Target, a bacterial HAD family hydrolase: MKKLLIALDYDGTYTEDTKLWDAFIALATRAGHRVICCMMRYEDTEGDEVKDLLRGKVERIFFAGRKNKIEALGTHEIFPDIWIDDAPHWIFDDAI

Starting nanobody: QVQLVESGGGLVQAGGSLRLSCAASGFTGEILIVYWYRQAPGKEREWVAAIFLLTDGTRYADSVKGRFTISRDNAKNTVYLQMNSLKPEDTAVYYCNVLAVDDDDILHDYWGQGTQVTVSA

Backbone model:
């Protein structure tokens, strides 16, 4: 079975139904997949809520700070197989 | 047949402590997440705490953080909510909610019937 790396968005995705996404994270993790969270927030000014909510649920939490997500994760040599995102253009485009 | 039994509620003075238990019986699958919710008279049911059993990750509502601790006993298939420094505002019926998969990997969302916690001034 292929182990997938899944990048889950926070704002507009996880925040819209936390119980649904908690179930998804638990099932994916049980099946041997890796779930990370990646969002456009700045860590120092906007990150505390996310860390409080997702700590111990996902493998890692990444704050792209308005940089496009694929480039932000790429600087850490992280390349998701699956993206779950309500605003997928931020995967490829910077938010200015 | 899966049964969830909450226990440990009761009457306590402000500043006191109670320990709630959520015991699952008749269950052969795997529990993934246990939540505690509460509902005060005339109010909406609100989330209190959660534990992810695969990671032991715990989460708490802001109103209870630092006072409540969720934990588990794998040997007894039981999850606990330790409630310290109780306030009259904590008065509510407390519900255990369990997300689990059975032996056929079918997802189930089980609820207990609730246990009353009353905190007197």
């Amino acid at each position: 079975m292929k182990k997938l790396l899944i990048a889950l968005d926070y704002d507009g995705t996880y925040t819209e139904d936390t119980k649904l996404w908690d179930a998804f994270i638990a099932l994916a993790t049980r099946a041997g997949h890796r779930v990370i969270c990646c969002m456009m927030r700045y860590e120092d000014t906007e990150g505390d809520e996310v860390k409080d909510l997702l700590r111990g649920k996902v493998e890692r939490i990444f704050f792209a700070g308005r940089k496009n997500k694929i480039e932000a994760l790429g600087t850490h040599e992280i390349f998701p197989d699956i993206w779950i995102d309500d605003a997928p253009h931020w995967i490829f485009d910077d938010a200015i | 047949q899966v049964q969830l039994v909450e226990s440990g509620g009761g009457l306590v003075q402000a500043g006191g402590s109670l320990r709630l238990s959520c015991a699952a019986s008749g269950f052969t699958g795997e529990i993934l997440i246990v939540y505690w919710y509460r509902q005060a008279p005339g109010k909406e049911r609100e989330w209190v705490a959660a534990i992810f059993l695969l990671t032991d990750g715990t989460r708490y509502a802001d109103s209870v953080k630092g006072r409540f601790t969720i934990s588990r006993d794998n040997a007894k298939n039981t999850v606990y909510l330790q409630m310290n420094s109780l306030k009259p505002e904590d008065t509510a019926v407390y519900y255990c909610n369990v997300l689990a998969v059975d032996d056929d990997d079918i997802l189930h969302d089980y609820w207990g019937q609730g246990t009353q916690v009353t905190v007197s001034a």

The site comprised the target's helical residues Lys19, Asp22, Ala23, Ile25, Ala26, Leu27, Arg30, Asp52 and Leu53, plus loop residues Arg55, Gly56 and Lys57. Nanobody positions are numbered sequentially, not by an antibody scheme. All structures here were computed, and every verdict reflects a predicted interface rather than a measured affinity.

The first step, p.Thr58Ala in CDR2, made the modelled interaction stronger and became the current lead. Neither side chain kept up any contact with the target, so the contacts did not explain the gain.

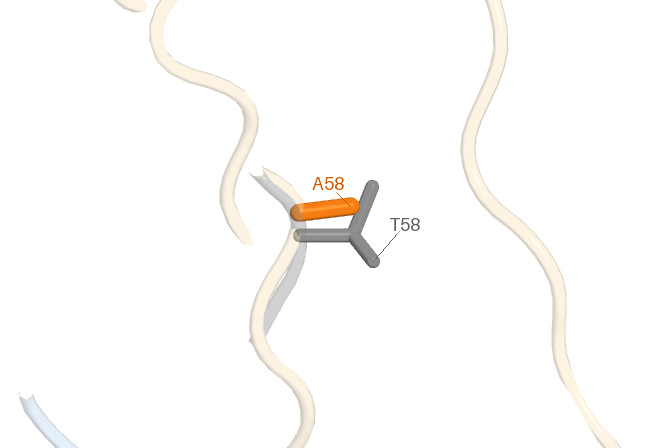
The p.Thr58Ala substitution, with no target residue close enough to draw; close-ups show old side chains in gray, new ones in orange and target residues in blue. Here and below, any dashes link polar atoms that lie close in one sampled model; a bond that most other predictions lack is treated as absent in the text.

With p.Ile33Tyr/p.Tyr35Lys/p.Phe52Gln/p.Arg59Tyr, the modelled interaction became much weaker, and the nanobody could not be placed reliably. In the current lead, CDR1's Ile33 lay against target Asp22 and Ala26, while Tyr35 touched Lys19 and hydrogen-bonded to Asp22. In CDR2, Phe52 covered target Asp22, Ile25 and Lys57, and Arg59 bonded to the backbone of Asp52 and Arg55. With so much disturbed at once, no single substitution could be blamed.

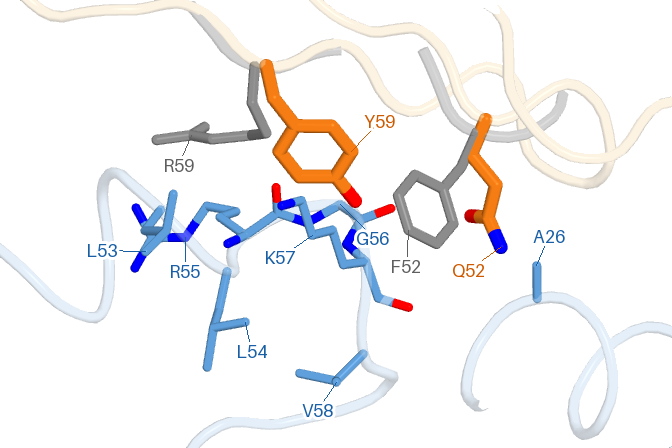
The p.Arg59Tyr and p.Phe52Gln substitutions, overlaid on the earlier pose near target Ala26 and Leu53 through Val58.

Next, p.Phe52Trp alone weakened the modelled interaction. The larger ring still met target Asp22 and Lys57 but traded Ile25 for Ala26, perhaps because it sat less comfortably in this setting.

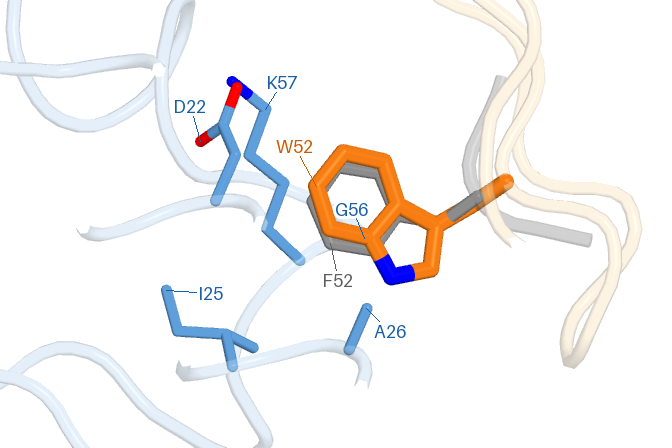
The p.Phe52Trp substitution beside target Asp22, Ile25, Ala26 and Lys57.

The modelled interaction also got weaker with p.Phe52Tyr, which gave no dependable pose. The added hydroxyl may have been hard to accommodate near target Ile25, and phenylalanine stayed for now.

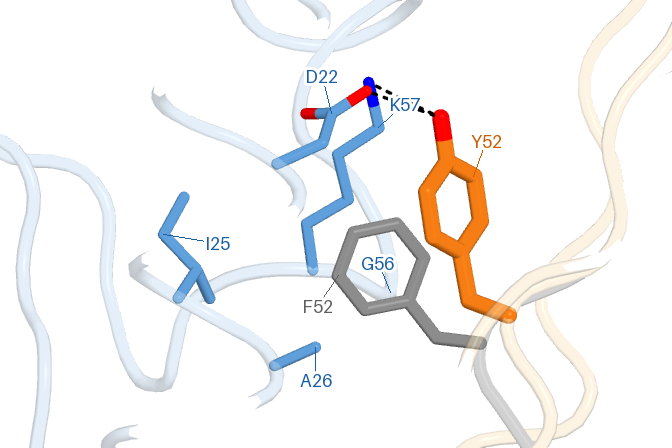
The p.Phe52Tyr substitution near target Asp22, Ile25, Ala26 and Lys57.

The p.Arg59Trp step strengthened the modelled interaction and was carried forward. Tryptophan gave up arginine's hydrogen bond to the backbone of target Asp52, kept the one to Arg55, and spread across Leu53, Gly56 and Lys57. A flat ring plausibly suited this loop, since glycine leaves the backbone exposed and leucine and lysine supply nonpolar surface.

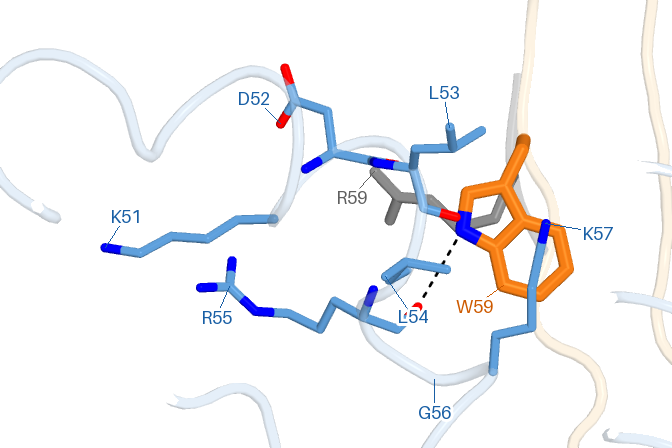
The p.Arg59Trp substitution alongside target Lys51 through Lys57.

Then p.Phe52Trp/p.Asn97Asp produced a stronger modelled interaction and became the current lead. In CDR3, Asp97 turned a hydrogen bond with target Lys19 into a salt bridge, and binder Leu99 settled against the same lysine. Trp52 now reached target Ile25 as well as Asp22, Ala26 and Lys57, although binder Leu32 left Ala26 and Thr55 lost its bond to the Gly56 backbone. Since Trp52 had hurt earlier, the new charge pair was an attractive explanation, but Asp97 was never tested alone and position 59 had changed in between.

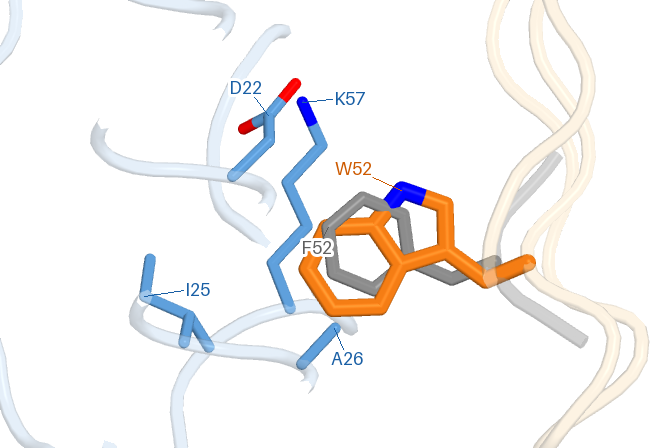
The p.Phe52Trp substitution with target Asp22, Ile25, Ala26 and Lys57.

For p.Trp52Phe/p.Leu54Tyr/p.Asp97Thr/p.Asp105His, the modelled interaction was far weaker, with no trustworthy placement. This step shrank the ring at binder position 52, enlarged a CDR2 residue that had only grazed target Thr29 and Arg30, and removed the CDR3 carboxylates of Asp97 and Asp105, which had paired with target Lys19 and Arg30. The lost charges were likely, though unproven, contributors.

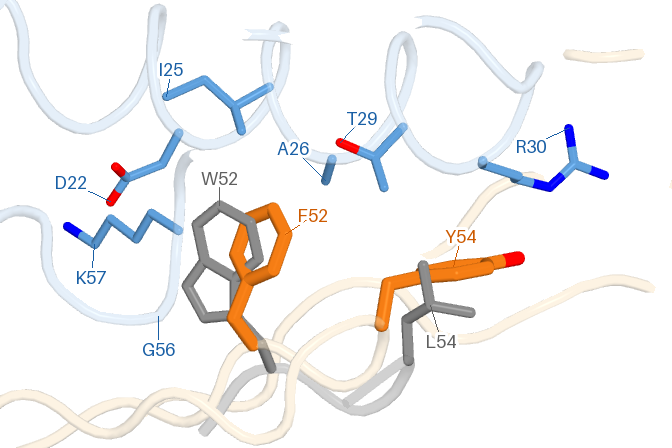
The p.Trp52Phe and p.Leu54Tyr substitutions near target Asp22, Ile25, Ala26, Thr29, Arg30 and Lys57.

The p.His108Tyr substitution in CDR3 left the modelled interaction essentially unchanged and was not kept. Neither residue engaged the target steadily, though neighbouring Leu107 picked up contact with target Leu27.

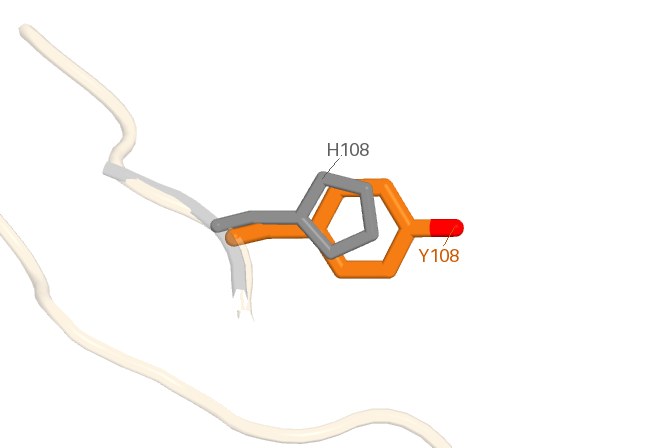
The p.His108Tyr substitution, with no target residue near enough to draw.

Little changed in the modelled interaction with p.Leu99Ile, so the current lead stood. Leucine had rested on target Lys19, whereas isoleucine only brushed Lys19 and Ala23. The salt bridge from framework Lys65 to target Asp52 also disappeared, without an evident net cost.

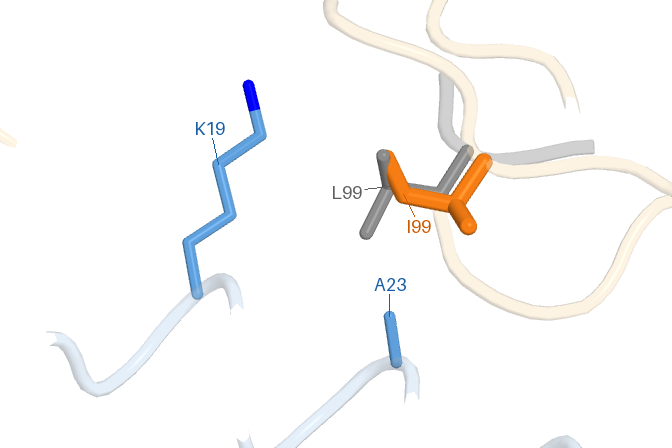
The p.Leu99Ile substitution beside target Lys19 and Ala23.

The pair p.Leu54Val/p.Asp109Tyr weakened the modelled interaction sharply. Val54 found target Ala26, but CDR3's Tyr109 replaced a salt bridge to target Lys19 with a hydrogen bond to its backbone. Binder Leu99 also left Lys19, and Lys65 parted from target Asp52. Extra packing by binder Leu32, Trp59 and Leu107 did not compensate. I would suspect the missing carboxylate, although valine's effect was not separated from it.

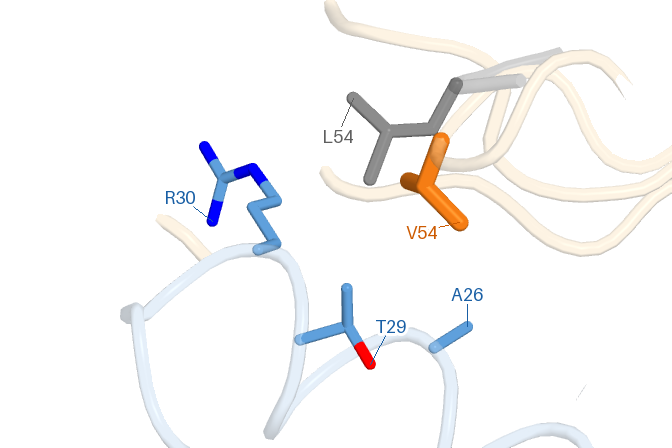
The p.Leu54Val substitution near target Ala26, Thr29 and Arg30.

A much weaker modelled interaction followed p.Leu32Phe/p.Trp59Arg/p.Asp97Asn/p.Asp105Arg, and the pose became uncertain. The step enlarged a CDR1 residue lying on target Leu27, took the ring off the target loop, neutralized a partner of Lys19, and put a positive charge where Asp105 had paired with target Arg30. Repulsion there was plausible, but any of these could have contributed.

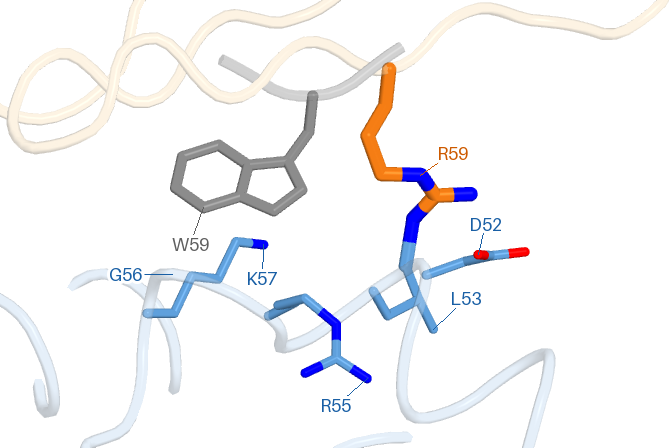
The p.Trp59Arg substitution near target Asp52, Leu53, Arg55, Gly56 and Lys57.

On its own, p.Leu32Glu made the modelled interaction far weaker. Glutamate still touched target Leu27 and even formed a salt bridge with Arg30, but binder Glu30 and Asp105 lost theirs to that arginine. New contacts from binder Tyr37 to target Lys19 and from Trp47 to Leu53 did not rescue it. The extra acid apparently competed for an arginine that already had partners, while placing charge on a hydrophobic patch.

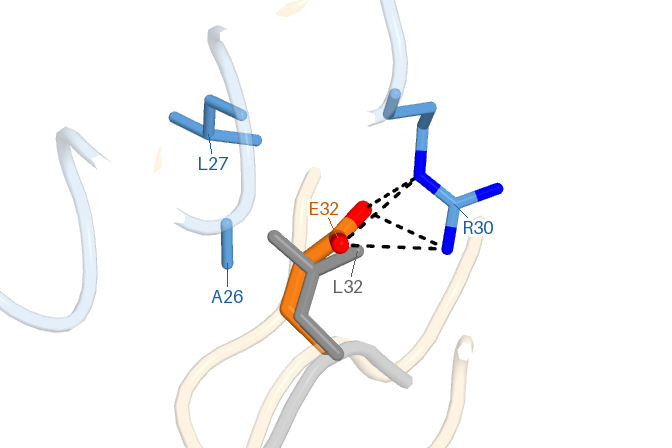
The p.Leu32Glu substitution with target Ala26, Leu27 and Arg30.

With p.Leu99Met, the modelled interaction held about level, and leucine stayed. Methionine lay against both target Lys19 and Ala23. Together with the isoleucine result, this suggested a position tolerant of differently shaped nonpolar side chains.

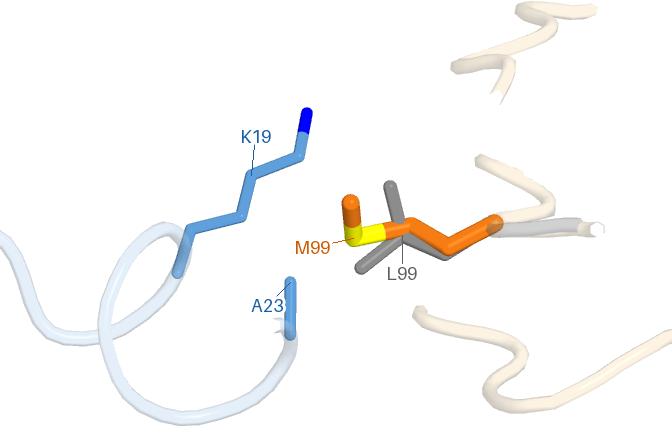
The p.Leu99Met substitution beside target Lys19 and Ala23.

The single reversion p.Trp59Arg left the modelled interaction much weaker. Arginine touched target Leu53 and bonded to the Asp52 backbone, but the coverage of Gly56 and Lys57 and the bond to Arg55 were gone. Binder Leu99 lost target Lys19, and regained contacts from binder Leu32, Thr55 and Val101 did not make up the difference. Tryptophan had thus outperformed arginine here in two backgrounds.

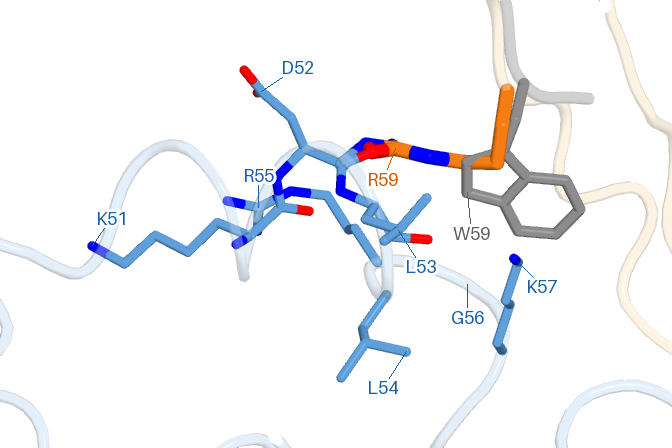
The p.Trp59Arg substitution alongside target Lys51 through Lys57.

The modelled interaction weakened greatly with p.Ile33His/p.Tyr35Leu, and no convincing pose emerged. Histidine brought polarity to a residue that had lain on target Asp22 and Ala26, while leucine could not reproduce Tyr35's hydrogen bond to Asp22. Either loss might have mattered.

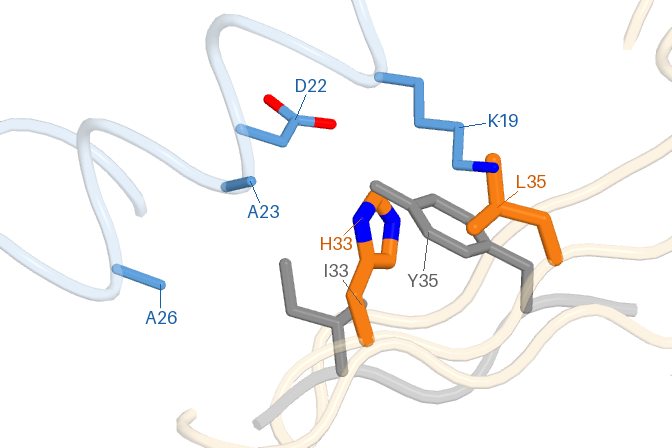
The p.Ile33His and p.Tyr35Leu substitutions near target Lys19, Asp22, Ala23 and Ala26.

The step p.Leu54Ser/p.Trp59Tyr/p.Leu99Ile/p.His108Tyr gave a stronger modelled interaction and became the current lead. Tyr59 no longer covered target Gly56 but preserved the packing on Leu53 and Lys57 and the hydrogen bond to the Arg55 backbone. Binder Ser54 and Tyr108 had no lasting target contact, and Ile99 only skimmed Lys19. Elsewhere, framework Trp47 met target Leu53 and binder Leu107 met Leu27. Ile99 and Tyr108 had each been neutral alone, so the gain could have come from Ser54, Tyr59 or the combination.

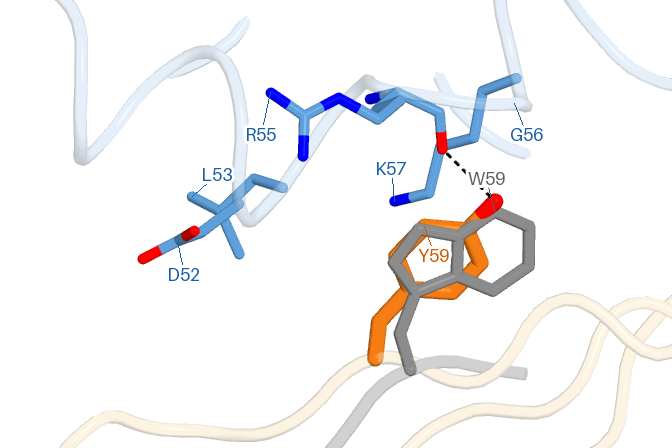
The p.Trp59Tyr substitution beside target Asp52, Leu53, Arg55, Gly56 and Lys57.

That design was the best overall, with a confidently predicted interface and a modelled interaction far stronger than at the start. It carried p.Phe52Trp/p.Leu54Ser/p.Thr58Ala/p.Arg59Tyr/p.Asn97Asp/p.Leu99Ile/p.His108Tyr.

Final nanobody: QVQLVESGGGLVQAGGSLRLSCAASGFTGEILIVYWYRQAPGKEREWVAAIWLSTDGAYYADSVKGRFTISRDNAKNTVYLQMNSLKPEDTAVYYCDVIAVDDDDILYDYWGQGTQVTVSA

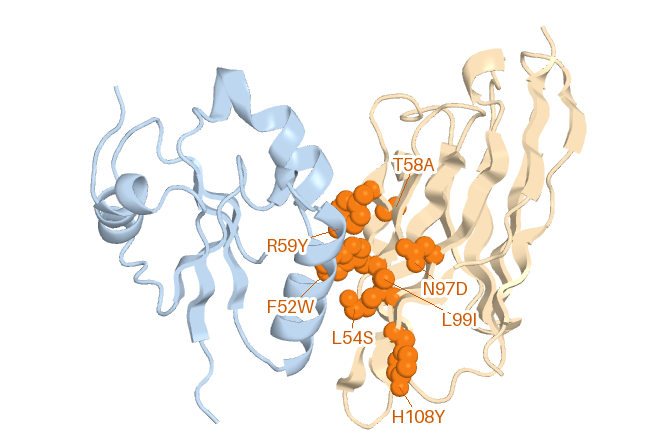
The final complex, with the target in pale blue, the nanobody in pale orange and side chains differing from the start as orange spheres.

For this target, the predictions favored an aromatic side chain with a hydrogen-bond donor, tryptophan or tyrosine, at binder position 59, lying along the target's Leu53 to Lys57 stretch. They favored Trp52 over target Asp22, Ile25 and Ala26, but only in the company of Asp97 and an aromatic at 59. The preferred designs placed acids around that stretch of charged helix: binder Asp97 and Asp109 at target Lys19, and Glu30 and Asp105 at Arg30. Between them, nonpolar Leu32, Ile33 and Leu107 covered target Asp22, Ala26 and Leu27, with Tyr35 bonding to Asp22. Binder positions 99 and 108 tolerated the substitutions tried, and 54 needed no target contact.

The clearest things to avoid in the models were arginine at binder position 59, an extra acid at 32 and, in the background tested, tyrosine at 52. Replacing the CDR3 acids or the Ile33 and Tyr35 pair also went with much weaker predicted binding, though those residues were only ever changed in combination.